Designing a nanobody against archaeal ribosomal protein uL18

The target was large ribosomal subunit protein uL18, from Archaea: MSSGKKYTVMYRRKMERKTNYRKRVKYLSSRIPRVVIRNHTNNIILQLILFNNDHDQVIITTHSSQLKKFGWPYHRGNIPSAYLSGYLFGKKIINKKINKVVIDLGIFSPNKKSRPYAAIKGLIDAGVETNQSNEKIFPDKSKIHGDHIRDYFTKINAINKIQFSTYQQKNLDMNKIGVVVDQIKSIIDKEK

The starting nanobody, numbered sequentially rather than by an antibody scheme, was: QVQLQESGGGLVQAGDSLRLSCAASGRTLSIDFMGWFRQAPGKEREFVAGINLGGGSTHYADFVKGRFTISRDNVKNTVYLQMNSLKPEDTAVYYCAADDDENIMNFPDLIDYWGQGTQVTVSS

A model of the two together, with the target as the first chain:
């Protein structure tokens, strides 16, 4: 029952020392990079990772804070920002002539239409081929354009005008989130 | 598209200093990394120094750490490489590089933008 521990450790060390040249060459020449998504309360981070020489190497990183330089004025932890982060990330990948990636969520299974799936949708819309093709799990255009945020803001502002004071102080137009999403996509397209 | 213009190369004596400049122009909004690579005759191109334009973090190859300093001028979209205590083995063509991702310094074949290079020659 526990004898497998000793055998497994010894076998692994021997295998590592005797790495086959043909396997290593094929491994390095045929590997598809994988995408990892770090989902935080206020931000989202996407990383393109290539396994090389027995450890992971990050090739490309996109943090949702990067949207600020493209003119994104809204929160960077919502559905629209996740989508735009995925779009930006995807354009970086395509510019490197990388056309296909594998989405690696590990054991994490995000809820349908959530921020991680918004980011994957943005990545796909940028032109990157992935192992994720089920359109029913992605947020629809209305959510990507932030209509749910606009509608909630309108409802709460009618009831309690204090709750969104930060947006009011910044004079942000909550009715135009979707327009800004499309504007930021256009800016990203021109830069890439 | 981004254009990179290097300047500041030349012939110097061992122990001297030089300052290289690289000015970026064009569609620079998405550029997050600028840096320097060098290539000596008969050798592969190697990383020298790099800077993240967003946060300002700097990276140096081990062989030049302590002698070279990379810095930037955000007003002019220009990065500088201050090279002190130059040695004959520093003789190379120095290339400016730029990309939209800082991690790309570890993958030179994937870097989008390169200058034409400036010669640095260090005599004994």
């Amino acid at each position: 029952m526990s004898s497998g521990k000793k055998y497994t450790v010894m076998y692994r060390r021997k295998m590592e020392r005797k790495t086959n040249y043909r396997k290593r060459v094929k491994y390095l020449s045929s590997r598809i990079p994988r995408v990892v998504i770090r989902n935080h309360t206020n931000n989202i981070i996407l990383q393109l990772i290539l396994f090389n020489n027995d450890h992971d190497q990050v090739i490309i990183t996109t943090h949702s804070s990067q949207l600020k330089k493209f003119g994104w004025p809204y929160h960077r932890g919502n559905i629209p920002s996740a989508y735009l982060s995925g779009y930006l990330f995807g354009k970086k990948i395509i510019n490197k002539k990388i056309n296909k990636v594998v989405i690696d969520l590990g054991i994490f299974s995000p809820n349908k239409k959530s921020r991680p799936y918004a980011a994957i949708k943005g990545l796909i819309d940028a032109g990157v081929e992935t192992n994720q093709s089920n359109e029913k799990i992605f947020p629809d255009k209305s959510k990507i354009h932030g209509d749910h945020i606009r509608d909630y803001f309108t409802k709460i502002n009618a009831i309690n005008k204090i709750q969104f004071s930060t947006y009011q102080q910044k004079n942000l137009d909550m009715n135009k989130i979707g327009v800004v999403v499309d504007q930021i996509k256009s800016i990203i397209d021109k830069e890439k | 598209q981004v254009q990179l213009q290097e300047s500041g190369g030349g012939l110097v004596q061992a122990g001297d200093s030089l300052r290289l400049s690289c000015a970026a122009s064009g569609r620079t909004l998405s550029i997050d990394f600028m840096g320097w690579f060098r290539q000596a005759p008969g050798k592969e191109r190697e990383f020298v120094a790099g800077i993240n334009l967003g946060g300002g973090s700097t990276h140096y190859a081990d062989f030049v750490k302590g002698r070279f300093t990379i810095s930037r001028d955000n007003v002019k979209n220009t990065v500088y490489l201050q090279m002190n205590s130059l040695k004959p083995e520093d003789t190379a063509v120095y290339y400016c590089a730029a990309d939209d991702d800082e991690n790309i310094m570890n993958f030179p074949d994937l870097i989008d933008y390169w200058g034409q290079g400036t010669q640095v020659t260090v005599s004994s």

All structures and binding effects described here were computed, not measured.

Round 1 made the mutations D101A/F107L/I111M in the nanobody's CDR3 loop. D101 had rested on target I60, hydrogen bonded to the backbone of target T61 and formed a salt bridge with target K92. F107 had lain against target Q57 and I59, and I111 had grazed target K96. Note re this trio: it sharply weakened predicted affinity. No reliable binding pose emerged, so the starting design remained the reference, meaning the best design so far. Losing the aspartate's polar contacts was a plausible cause, though the three effects could not be separated.

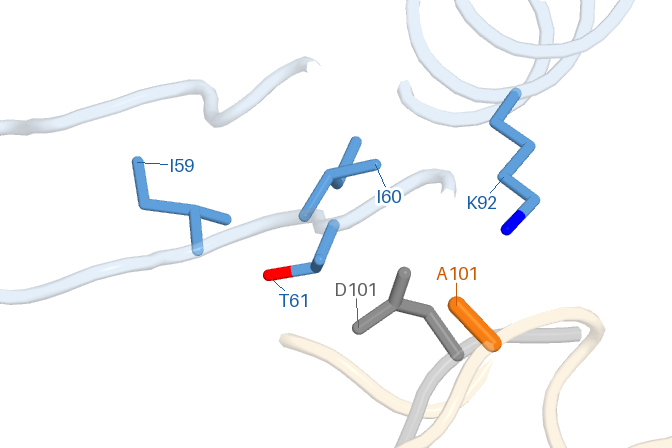
D101A laid onto the reference pose, with the old side chain in gray, the new one in orange, and target I59, I60, T61 and K92 in blue. Each close-up shows one of several predicted models, with close polar atoms joined by dashes; a bond that most other predictions lack is treated as absent in the text.

Round 2 tried F107N alone, replacing the ring that lay on target Q57 and I59 with a small amide. The change hurt predicted binding and was dropped. The mutant could not be placed with confidence, perhaps because asparagine offered target I59 less nonpolar surface.

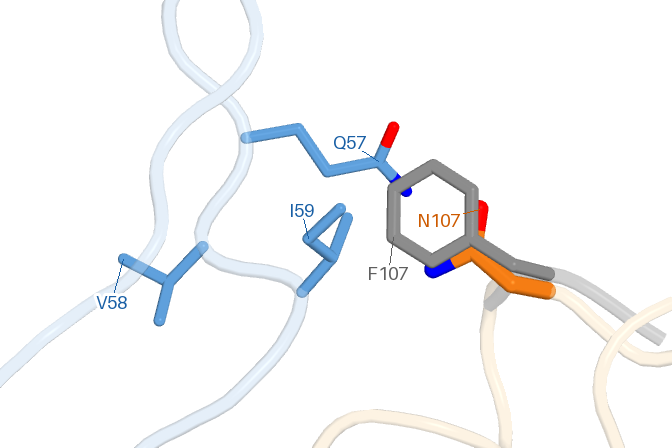
F107N beside target Q57, V58 and I59.

Round 3 combined I31L/F107N/D112R. I31, in CDR1, had brushed target K69, F107 had covered target Q57 and I59, and D112, in CDR3, had formed a salt bridge with target K96. Honestly, this mutant looked like an improvement in the predictions, and it became the reference.

The backbone of L31 now hydrogen bonded to target K69, N107 hydrogen bonded to target Q57 while touching I59, and R112 leaned on target N95. Elsewhere, binder S30 settled against target E191, binder D100 moved its salt bridge from target K192 to K96, and binder L110 lost its backbone bond to that same K96. Since F107N alone had done harm, the gain presumably depended on one or both of its companions.

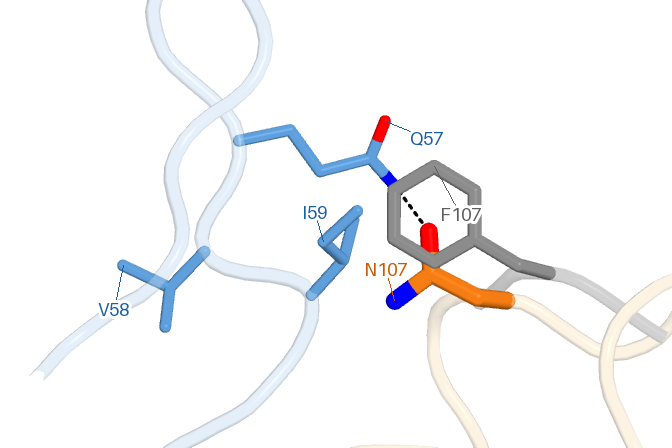
F107N in the triple mutant, with target Q57, V58 and I59.

Round 4 introduced D101E/N107S/L110V, all in CDR3. D101 had engaged target I60, T61 and K92, N107 had met target Q57 and I59, and L110 had rested on target K96. Note re this set: computed affinity fell steeply, and the reference stood. There was no trustworthy pose to inspect. Glutamate preserved the charge at 101, so either its extra length or the other mutations probably caused the loss.

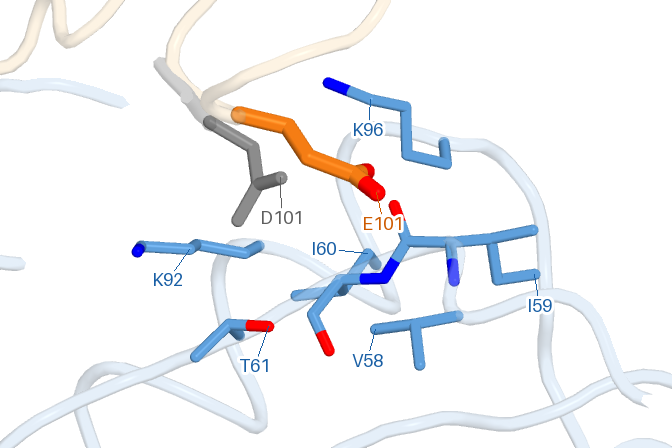
D101E laid onto the reference pose, near target I60, T61, K92 and K96.

Round 5 made T28D in CDR1, where threonine had only skimmed target E191. As for predicted binding, it suffered badly, and the mutation was discarded. No convincing pose was found. An acid beside a target glutamate could have been repelled, but so light a contact left the cause uncertain.

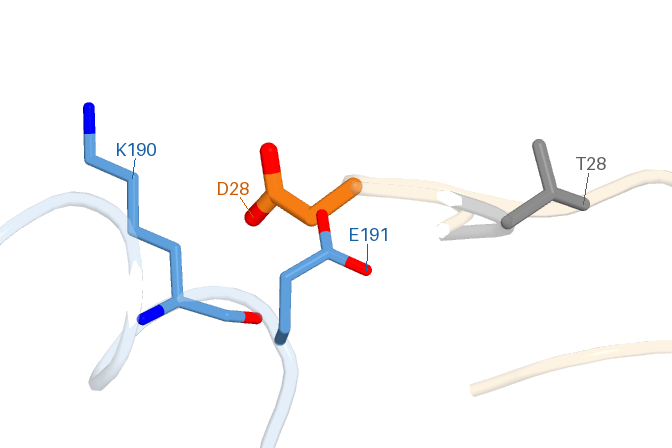
T28D laid onto the reference pose, beside target K190 and E191.

Round 6 tested D101F, removing the CDR3 carboxylate that sat by target I60 and bonded to target T61 and K92. Honestly, the modelled mutant looked like a big step backward, and it was not kept. Its placement on the target was unresolved. A phenyl ring can form neither the salt bridge nor the backbone hydrogen bond, and this single mutation suggested that the site suited a small acid.

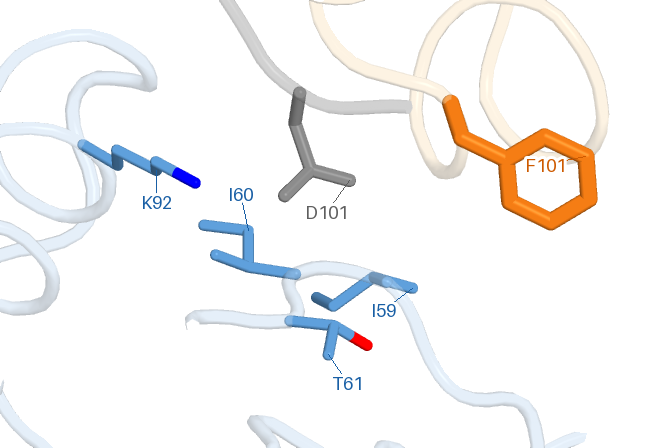
D101F laid onto the reference pose, among target I59, I60, T61 and K92.

Round 7 tried T28S, trimming a methyl group from the threonine at the edge of target E191. Note re T28S: it greatly weakened predicted affinity, so threonine stayed. Again there was no dependable pose. Serine is neutral, so charge repulsion could not account for both results at 28. Threonine's branched side chain may have helped shape CDR1, something the contacts could not show.

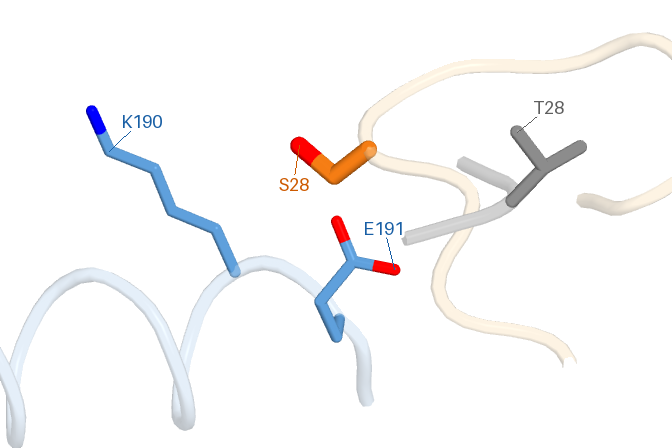
T28S laid onto the reference pose, next to target K190 and E191.

Round 8 made L31Y in CDR1, where leucine had bonded to target K69 through its backbone. This one hurt modelled binding severely and was set aside. The complex could not be predicted with confidence. Tyrosine has the same backbone atoms, so its bulk may have disturbed the loop that presented them.

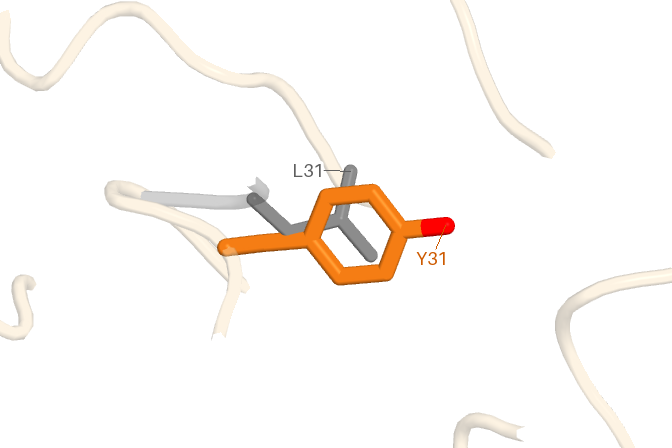
L31Y, with no target residue near enough to draw.

Round 9 moved to CDR2 with G55S, at a glycine that had no consistent contact with the target. Honestly, the G55S mutant looked like a gain in computed binding, and it became the reference. Serine made no lasting contact either, so the interface did not explain the result. Replacing a flexible glycine might have steadied the loop.

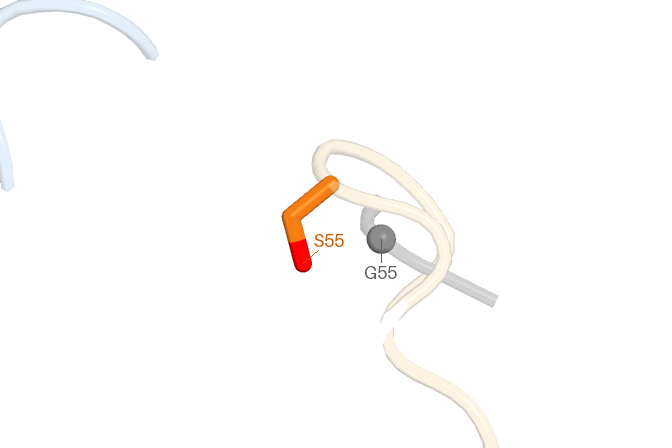
G55S, with no target residue within drawing distance.

Round 10 applied L29K/L31D/D99W. In CDR1, L29 had nestled against target F70 and E191, with a backbone bond to the latter, and the backbone of L31 had held target K69. In CDR3, D99 had formed a salt bridge with target K96. Note re these three: predicted affinity dropped a long way, and none was retained. No credible pose remained. Charging two nonpolar positions and removing a salt bridge could each have been costly.

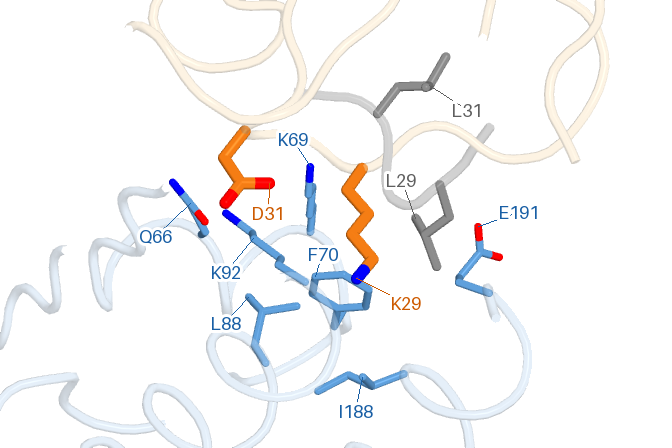
L29K and L31D laid onto the reference pose, with target residues including K69, F70 and E191.

Round 11 tried S30Y in CDR1. Serine had fitted against target F70 and E191, bonding to target K69 and E191 through its backbone and to E191 through its hydroxyl as well. In the prediction, the swap hurt binding heavily, so serine stayed. The mutant had no clear pose. A large ring probably did not fit where the loop ran so close to the target's helices.

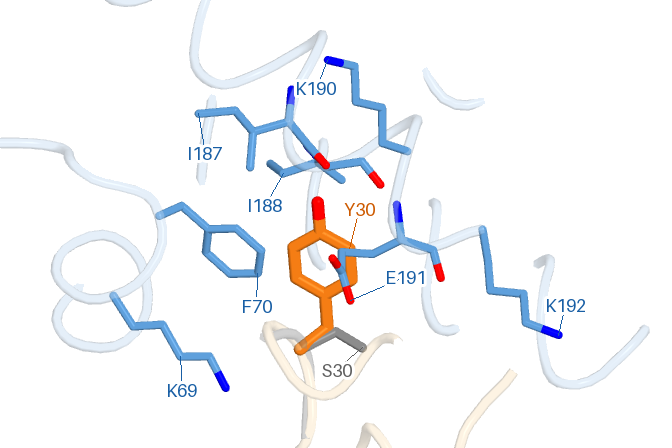
S30Y laid onto the reference pose, near target K69, F70, I187 and E191.

Round 12 made N107Q, adding one carbon to the CDR3 side chain that hydrogen bonded to target Q57. Honestly, the computed result looked like a major setback, and the reference held. No firm pose was obtained. Both residues end in an amide, which suggested that its reach and orientation mattered.

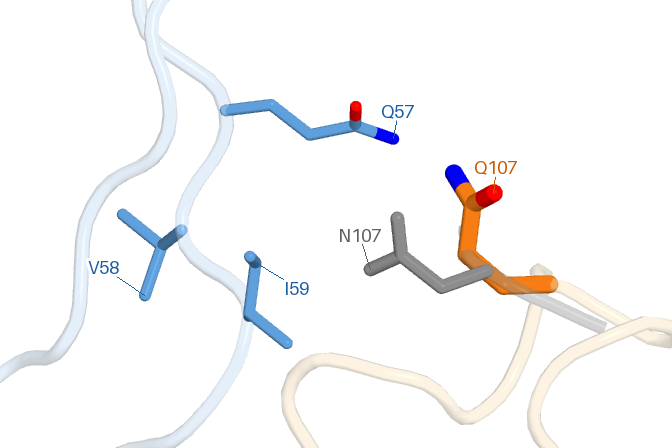
N107Q laid onto the reference pose, beside target Q57, V58 and I59.

Round 13 combined L29V/S30L/N103S. L29 and S30 had both pressed against target F70 and E191, while N103, in CDR3, had lain along target V58 and I59 and hydrogen bonded to target T61. Note re this combination: expected affinity was much weaker, and it was dropped. Without a reliable pose, crowding at 30 and shortened reach at 29 or 103 all remained possible causes.

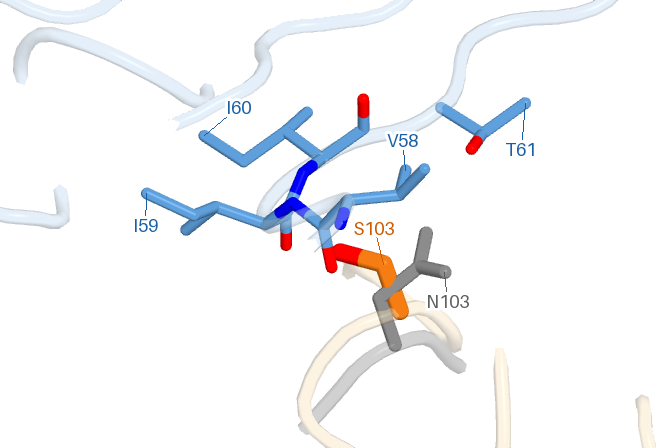
N103S laid onto the reference pose, along target V58, I59, I60 and T61.

Round 14 brought S30N/D101G/Y113N. S30 had contacted target K69, F70 and E191, D101 had engaged target I60, T61 and K92, and Y113, in CDR3, had just reached target K192. Together the mutations did great harm to predicted binding and were discarded. The pose was again uncertain. The loss agreed with earlier results at 30 and 101, but revealed little about 113.

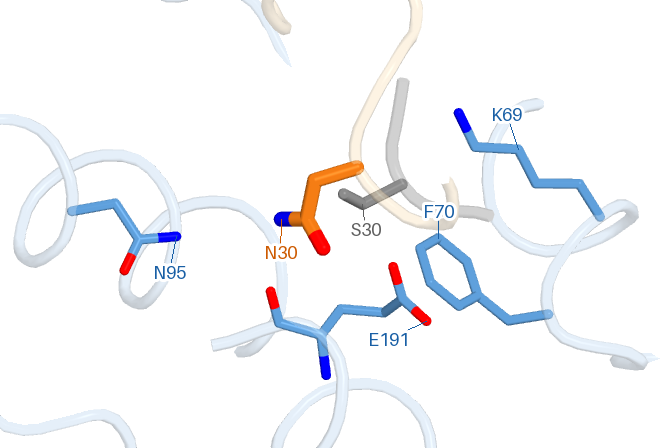
S30N laid onto the reference pose, with target K69, F70, N95 and E191.

Round 15 made I111V, shortening a CDR3 residue that had no persistent target contact in the reference. Honestly, the I111V mutant looked like a step forward in the modelling, and it became the reference. Valine also stayed off the target, but neighboring binder L110 gained contact with target I59, while binder S30 lost its side-chain bond to target E191. The smaller residue may have let CDR3 settle more closely against the target's strand.

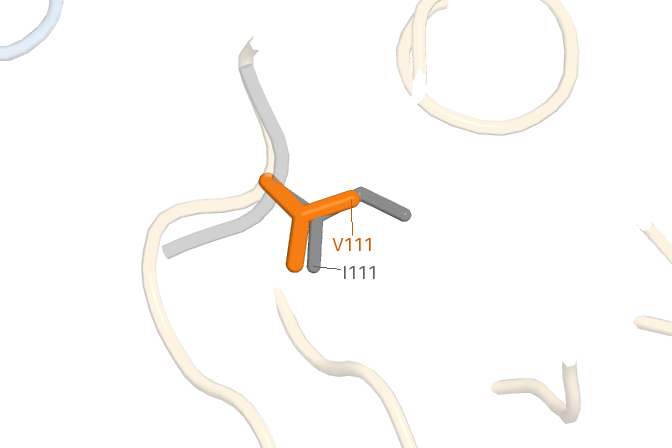
I111V, with no target residue close enough to show.

Round 16 tested N107M, where the CDR3 asparagine had hydrogen bonded to target Q57 and the backbone of target V58. Note re N107M: it weakened predicted affinity and was not kept. Methionine lay against target I59 but made neither bond, while binder D100 gained a hydrogen bond to target N95. The new contacts apparently did not repay the lost ones.

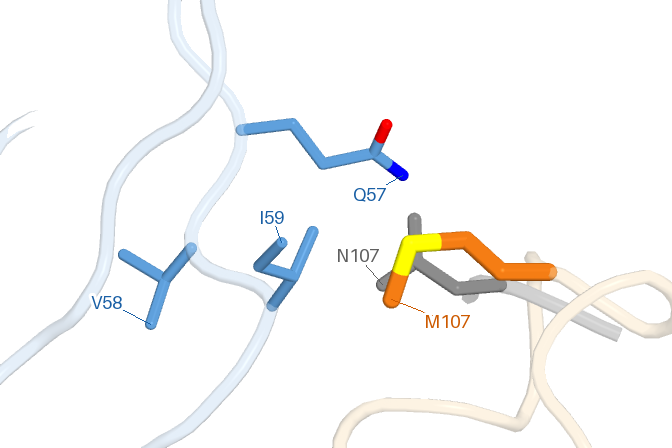
N107M beside target Q57, V58 and I59.

The best design came from round 15 and carried I31L/G55S/F107N/I111V/D112R. It was predicted to bind far better than the starting nanobody, with moderate confidence in its modelled interface.

Its sequence was: QVQLQESGGGLVQAGDSLRLSCAASGRTLSLDFMGWFRQAPGKEREFVAGINLGSGSTHYADFVKGRFTISRDNVKNTVYLQMNSLKPEDTAVYYCAADDDENIMNNPDLVRYWGQGTQVTVSS

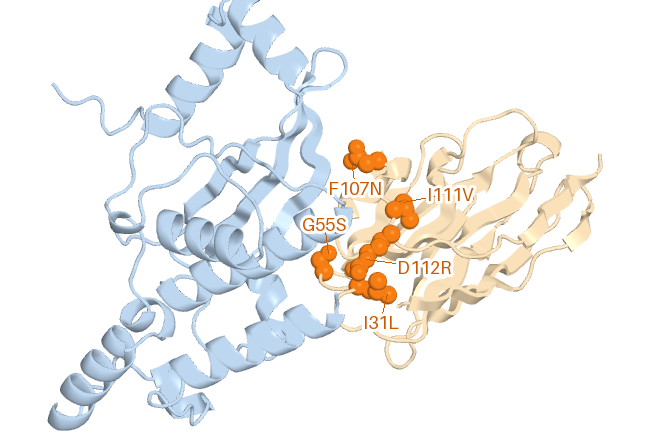
The final complex, with the target in pale blue, the nanobody in pale orange and side chains that differ from the start as orange spheres.

The predictions favored a binder that met this target's lysines with short acids: binder D32 at target K69, binder D99 and D100 at target K96, and binder D101 at target K92. Every variant that replaced D101 fared far worse, although only one changed it alone. Along the target strand from Q57 to T61, the favored design used asparagines at binder 103 and 107 for hydrogen bonds and leucine at 110 for nonpolar contact. Asparagine at 107 was favored only once L31 and R112 accompanied it, the arginine ending up against target N95 and the backbone of target K192.

Against the helices bearing target K69, F70, K190 and E191, the predictions favored a close-fitting CDR1, with R27 bonding to the target's backbone and L29, a small S30 and L31 offering backbone bonds of their own. They disfavored tyrosine at binder 30 or 31, aspartate or serine in place of T28, and glutamine or methionine in place of N107. They also favored serine at binder 55 and valine at 111, which lacked steady contact with the target and may have helped by shaping the loops.